# A helical minibinder on a phage connector protein

An arginine marked the binding site on the target, a phage gp6-like head-tail connector protein from Ligilactobacillus. Set in a helix among aromatic and small polar residues, it offered both a positive charge and a nonpolar stem to a 65-residue, three-helix minibinder. All structures here were predicted, and every effect on binding was judged from those models, not measured.

Target sequence: MEKDDFINSMLTYLHLDDDPETMQELTAIVDGSIATIINGINQSLTYDDLKADNQFIMALRTLVTQTYYDRELANGYSFGFLSYVAPLQAKYSEVGNDDETDS

Starting binder: SIEEEIEFSKRVFTAEEIKESLQTHKDFLKALKKKPPSKKNQELILIAIIAIYIAEEALEELKQQ

A model of the two together, with the target as the first chain:
Amino acid sequence: MEKDDFINSMLTYLHLDDDPETMQELTAIVDGSIATIINGINQSLTYDDLKADNQFIMALRTLVTQTYYDRELANGYSFGFLSYVAPLQAKYSEVGNDDETDS
Amino acid sequence: SIEEEIEFSKRVFTAEEIKESLQTHKDFLKALKKKPPSKKNQELILIAIIAIYIAEEALEELKQQ
Repeated sequence: MEKDDFINSMLTYLHLDDDPETMQELTAIVDGSIATIINGINQSLTYDDLKADNQFIMALRTLVTQTYYDRELANGYSFGFLSYVAPLQAKYSEVGNDDETDS
Repeated sequence: SIEEEIEFSKRVFTAEEIKESLQTHKDFLKALKKKPPSKKNQELILIAIIAIYIAEEALEELKQQ
């Protein structure tokens, strides 16, 4: 899912208007959430590397929703979010691995 | 709660997205069961089992809509 399409879908799920202030706030939450997930699975990745992975999109939508309603994440991450991240960590942990093939 | 996670999944994901994630968690669980036992591995197995249950219940409830 392209990033702009993802952001627009979140307007629908969160029942938000597309006024400039709302879009700026939502975009900031989305950008922060992308960074959080990438840092948790493999820091060498970008959104474009992950945008076609449904597991990533599901993790992102979950985190953005939680962050919108609880900006400080005072209750920690939801089970749903953690459950989507766990397979992502397994799948992508080797992509940026510095494993040297020589001794 | 598990019930809240089922309701969330039904509201924010399509049946196709849930089906794909269900298969991802089944494959993940299968891979975890091949590994030697460890505390981390057992925790991941439990997470996968619960995620599979949530996904299957969400899909069943979506069929009834």

That arginine, R61, formed a salt bridge with the binder's E17 and lay against its V12 and F13. The binder's first helix also covered the target's T62 and T65 with F8, its second ran from the target's N54 to A90, and its third rested isoleucines on the target's F79. Each round made one or more swaps in the incumbent, the best design so far, and was compared with it.

## The first two helices and their connecting loop

Round 1 made the swap E5K, and the predicted effect was strongly negative. The binder's E5, in helix 1, had formed a hydrogen bond with the backbone of the target's G80, whereas the lysine variant could not be placed reliably. A carboxylate can accept a hydrogen bond from a backbone NH and a lysine cannot, which may explain the loss.

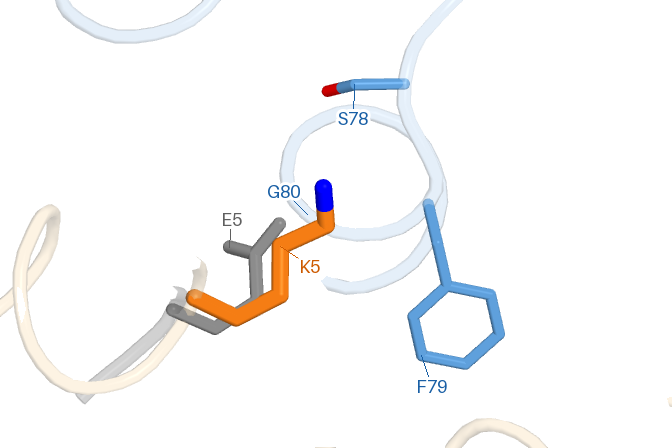
The E5K swap near the target's S78, F79 and G80, with the old side chain in gray, the new one in orange and target residues in blue. Here and below, any dashes link polar atoms that lie close in one sampled model; some don't hold up in repeat predictions, and the text doesn't count them.

Round 2 combined F13I, E20Y and T24N, and underperformed badly in silico. The binder's loop residue F13 had nestled against the target's M58, R61 and Y84. On helix 2, E20 had bonded to the target's N54, and T24 had leaned on its Q55 and P87. With all three altered, no dependable binding arrangement emerged, and the blame could not be divided.

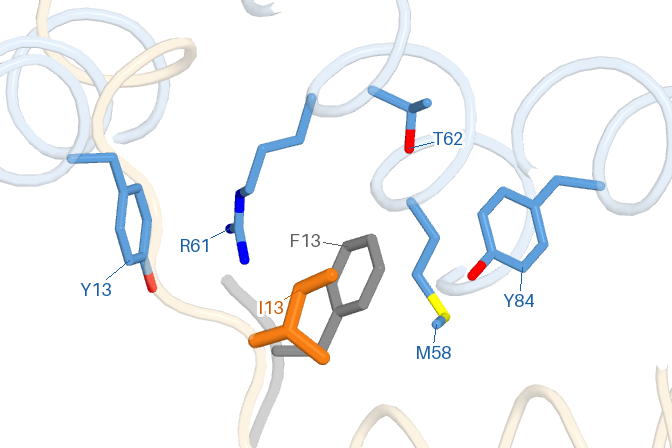
F13I, with the variant laid onto the earlier design's pose, beside the target's Y13, M58, R61, T62 and Y84.

In round 3, I18M was predicted to weaken binding. The isoleucine, on the binder's helix 2, had only grazed the target's M58, and methionine brushed both M58 and Y84. Such faint contacts did not explain the decline, though the more flexible side chain may have supported the binder's own packing less well.

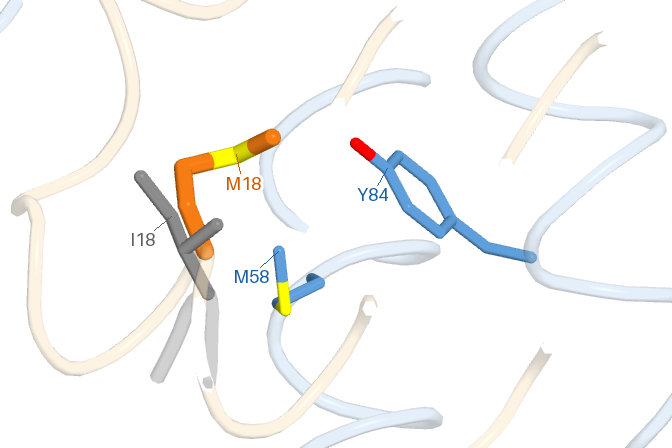
I18M alongside the target's M58 and Y84.

Round 4 brought E17G, E20L and F28M, with a large negative predicted effect. These swaps along helix 2 removed the charge paired with the target's R61, the polar partner of its N54, and the ring lying across its A86, P87 and A90. Glycine also tends to destabilize helices. Any of these could have contributed to the uncertain placement of the binder.

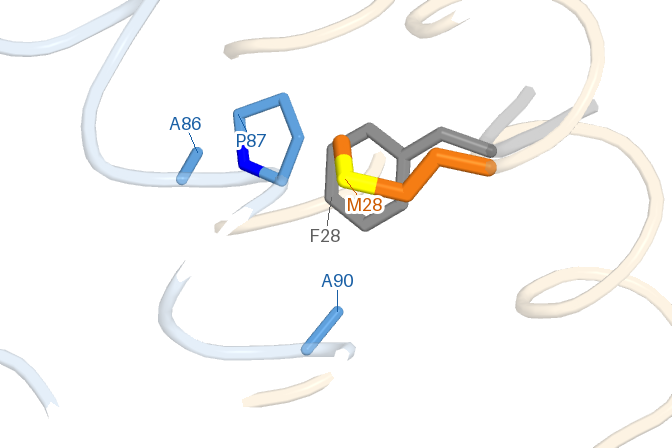
F28M by the target's A86, P87 and A90.

## The third helix and the polar contacts

A51S, in round 5, underperformed in silico. The alanine on the binder's helix 3 had sat just within reach of the target's F79 and S83, and serine gained a hydrogen bond to S83. A hydroxyl gives up water to enter an interface, and serine favors helices less than alanine does, so the new bond perhaps failed to repay its cost.

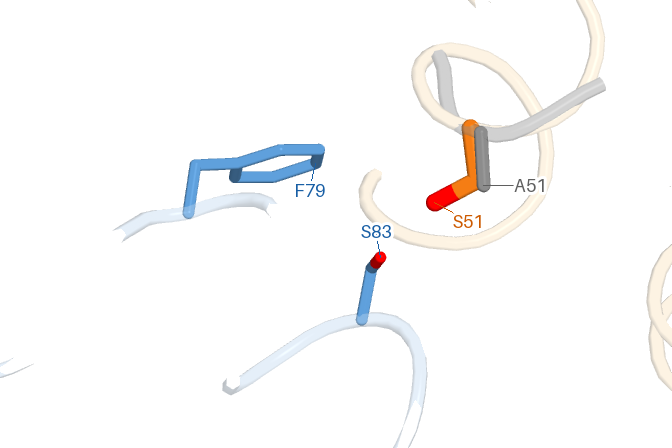
A51S next to the target's F79 and S83.

Round 6 tried E5R, which was predicted to weaken binding severely. The hydrogen bond to the backbone of the target's G80 disappeared, and the arginine merely skimmed S78 and G80. Two positively charged replacements had now behaved alike, suggesting that this spot suited an acidic hydrogen-bond acceptor.

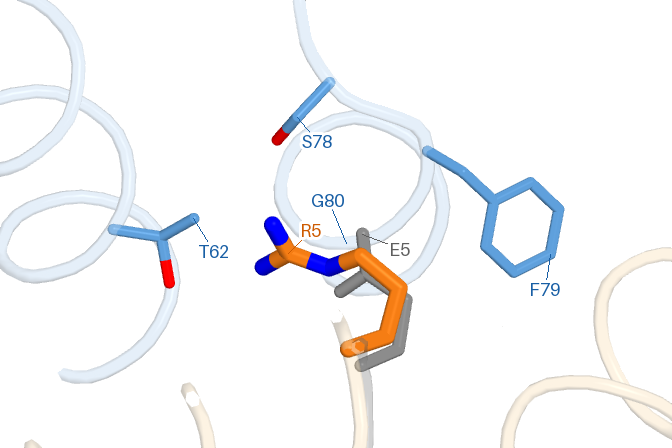
E5R among the target's T62, S78, F79 and G80.

For L44E, in round 7, the predicted effect was negative. The leucine on the binder's helix 3 had lightly touched the target's A86, while glutamate kept no lasting contact. So marginal a contact was an incomplete explanation, but a charge may have been a poor substitute beside that small nonpolar residue.

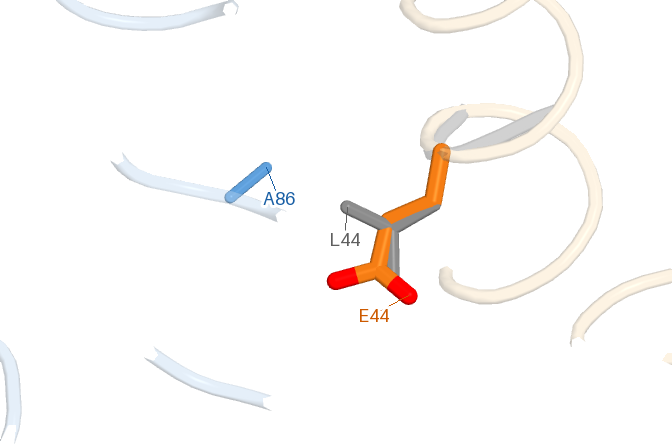
L44E near the target's A86.

Round 8 joined F13Y, S21L and H25Q, and underperformed by a wide margin in silico. On the binder's helix 2, S21 had bonded to the target's Q55 and rested on M58, while H25 had bonded to the backbone of the target's S83 and lain against Y84. Leucine could not keep the serine's bond, glutamine lacked the histidine's ring, and tyrosine added a hydroxyl to the loop's phenyl ring. The modelled complex was unreliable, and no single swap could be held responsible.

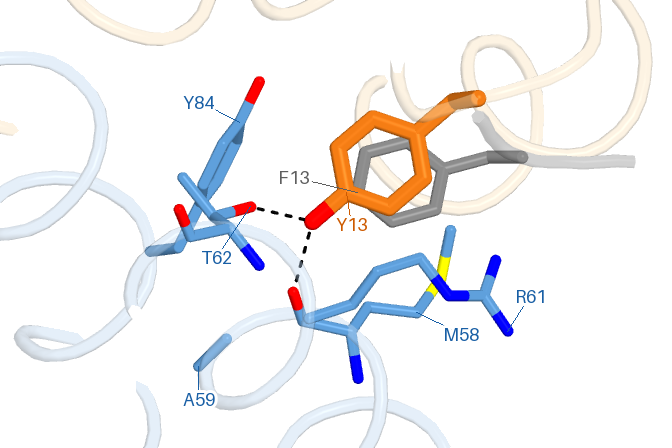
F13Y amid the target's M58, A59, R61, T62 and Y84.

Round 9 made E20S, F28V and I50L, a set predicted to weaken binding greatly. It shortened the binder's partner for the target's N54, shrank the cover over the target's A86, P87 and A90, and reshaped a helix 3 contact with its F79. Lost nonpolar surface was a plausible cause, but with no trustworthy placement the swaps could not be assessed separately.

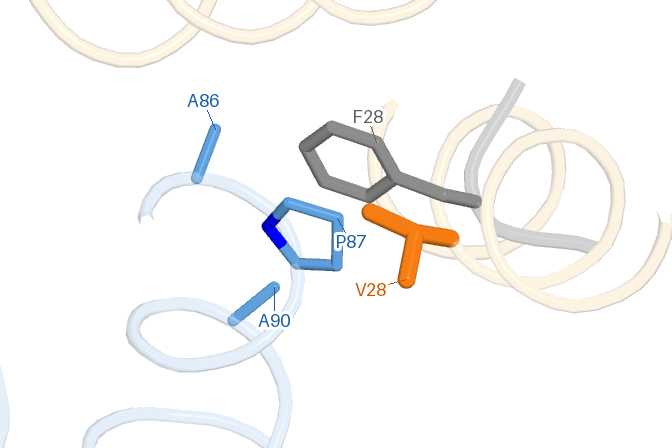
F28V facing the target's A86, P87 and A90.

## Around the target's arginine

Round 10 introduced V12L, E20A and E57Q, and the predicted effect was positive. At the end of the binder's helix 1, valine had packed against the target's R61. The longer leucine reached the target's Y13 and T65 instead, while its backbone kept the hydrogen bond to R61. Alanine at binder position 20 gave up the bond to the target's N54 and only brushed it, and binder position 57 made no steady contact before or after. The leucine's new packing was the likeliest benefit, although it was not tested alone. All three swaps passed into the new incumbent.

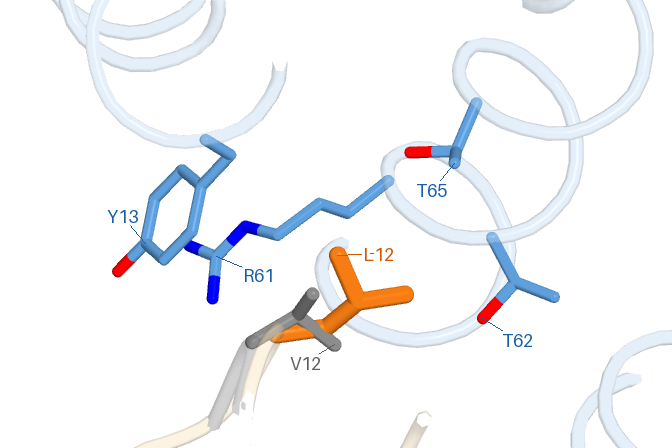
V12L with the target's Y13, R61, T62 and T65.

In round 11, F13M, A20S and K40L together underperformed heavily in silico, leaving the binder's position unresolved. Of the original binder residues, K40 had no consistent target contact and A20 only a faint one with the target's N54. Suspicion therefore fell on the loss of the F13 ring from the target's M58, R61 and Y84, though the combination could not prove it.

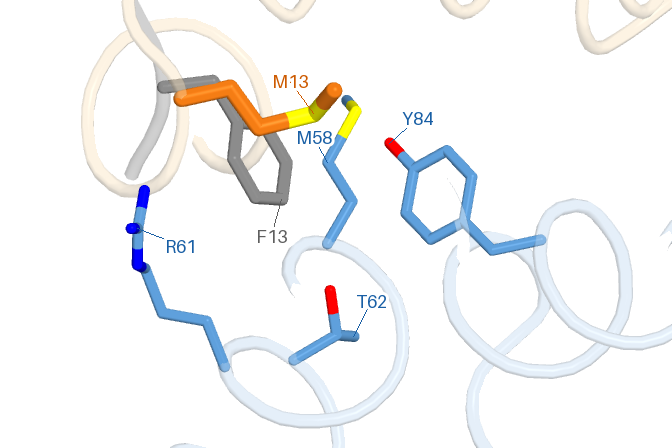
F13M, with the variant laid onto the earlier design's pose, near the target's M58, R61, T62 and Y84.

Round 12 tested F13V alone, and the predicted effect was sharply negative. No credible complex was obtained. Valine is nonpolar but short and branched, and probably could not span the target's M58, R61 and Y84 as the flat ring had. Hydrophobicity alone did not seem to be enough.

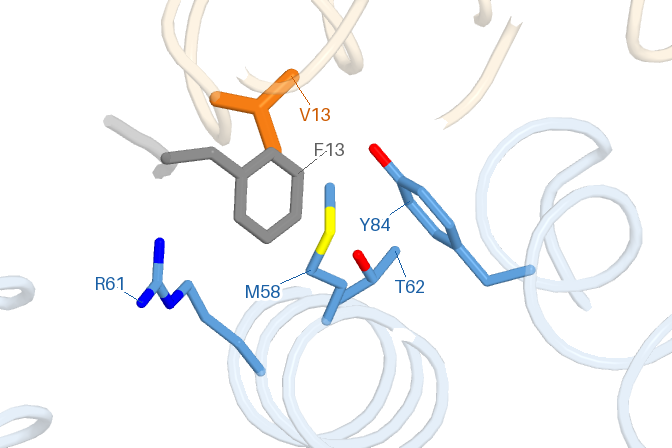
F13V beside the target's M58, R61, T62 and Y84.

F13D, in round 13, was predicted to weaken binding drastically. Aspartate might in principle have paired with the target's R61, but the model found no convincing arrangement. As with valine, the broad face offered to the target's M58 and Y84 was gone, and a complementary charge apparently could not replace it.

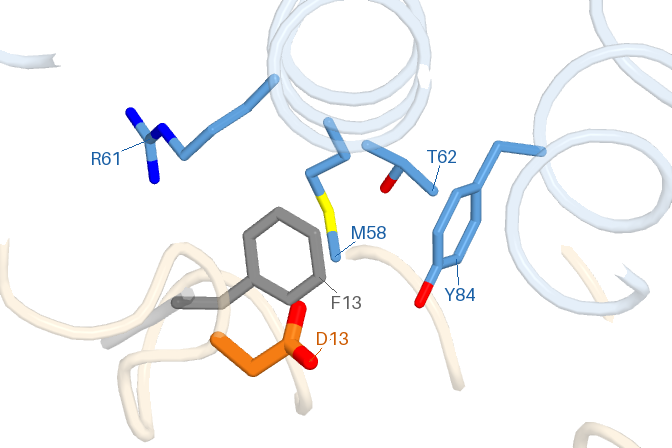
F13D, with the variant laid onto the earlier design's pose, by the target's M58, R61, T62 and Y84.

Round 14 grouped F13M, L44I and A51V, which greatly underperformed in silico and gave no reliable placement. The helix 3 swaps put branched side chains where the binder had only grazed the target's A86, F79 and S83, and may have added strain. The result also fitted a need for phenylalanine in the binder's loop, since every variant lacking it had lost a well-defined complex.

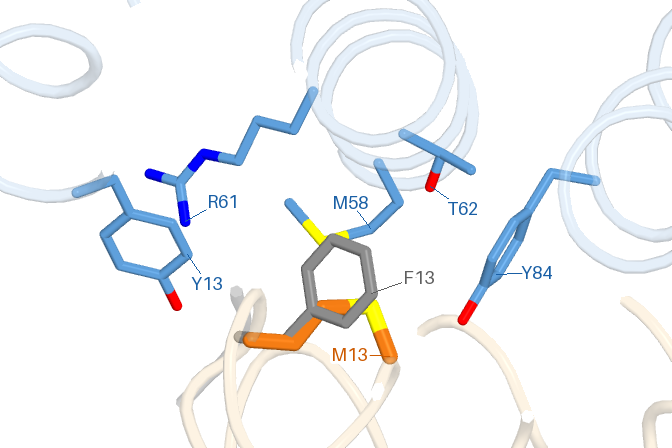
F13M surrounded by the target's Y13, M58, R61, T62 and Y84.

## On and off the contact face

In round 15, the predicted effect of L22K was neutral. Neither side chain at this helix 2 position made steady contact with the target, which probably explained the tolerance. Nearby, the binder's H25 shifted its packing from the target's Y84 to P87. The incumbent stayed, with its leucine.

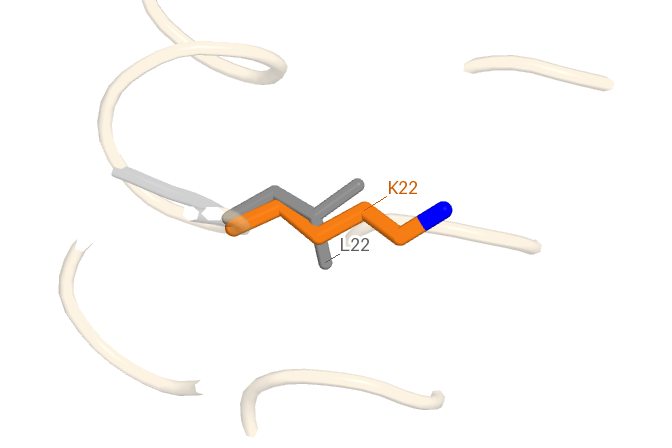
L22K, with no target residue close enough to be drawn.

Round 16 made the swap L12F, which outperformed the incumbent in silico. Like leucine, phenylalanine packed against the target's Y13 and T65 and kept the backbone hydrogen bond to R61. The partners were unchanged, so the gain presumably came from a larger, flatter side chain fitting them more fully. This variant became the incumbent.

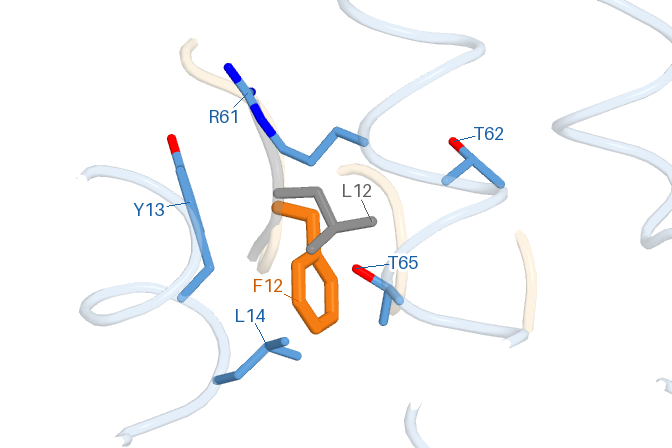
L12F against the target's Y13, L14, R61, T62 and T65.

Round 17 combined E5M, F28Y and I47L, and the predicted effect was strongly negative. The binder's E5, which by now also packed against the target's F79, lost that contact and its hydrogen bond, leaving methionine resting on the target's G80. The new tyrosine still covered the target's A86, P87 and A90, the leucine still met its F79 and S83, and the binder's H25 gained contact with its P87. The lost bond was the leading suspect, in line with the earlier swaps of E5, but it was not isolated here.

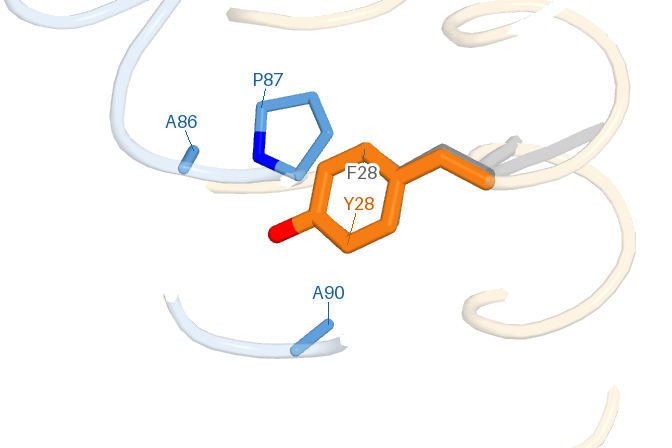
F28Y over the target's A86, P87 and A90.

## The interface as a whole

The best design came from round 16 and differed from the start by V12F, E20A and E57Q. It far outperformed the starting binder in silico, and its interface was predicted with confidence.

Final binder: SIEEEIEFSKRFFTAEEIKASLQTHKDFLKALKKKPPSKKNQELILIAIIAIYIAEQALEELKQQ

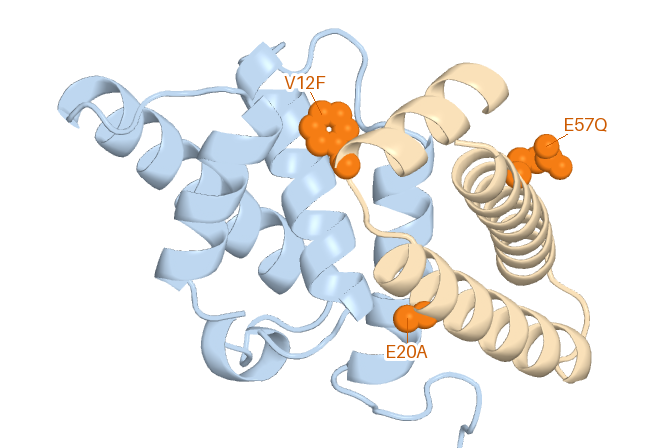
The final complex, with the target in pale blue, the binder in pale orange and the side chains that differ from the start as orange spheres.

The predictions favored neighboring phenylalanines on the binder near the target's R61: F12 against the target's Y13 and T65, and F13 across its M58, R61 and Y84. They also favored glutamate at binder position 5, bonded to the backbone of the target's G80. Single swaps supported all three preferences.

The remaining contacts were tested only in combination or left untouched, so their individual importance was less certain. The binder's E17 paired with the target's R61, while its S21 and H25 supplied hydrogen bonds to the target's Q55 and S83. Its F8 covered the target's T62 and T65, its F28 covered A86, P87 and A90, and its I47, I50 and I54 gathered around the target's F79. Alanine sufficed opposite the target's N54.

On the binder, the predictions argued against a positive charge at position 5, a small or acidic residue at 13, methionine at 18, glutamate at 44 and serine at 51. Overall, they favored keeping the glutamate's backbone bond and fitting broad aromatic side chains to the surface around the target's arginine.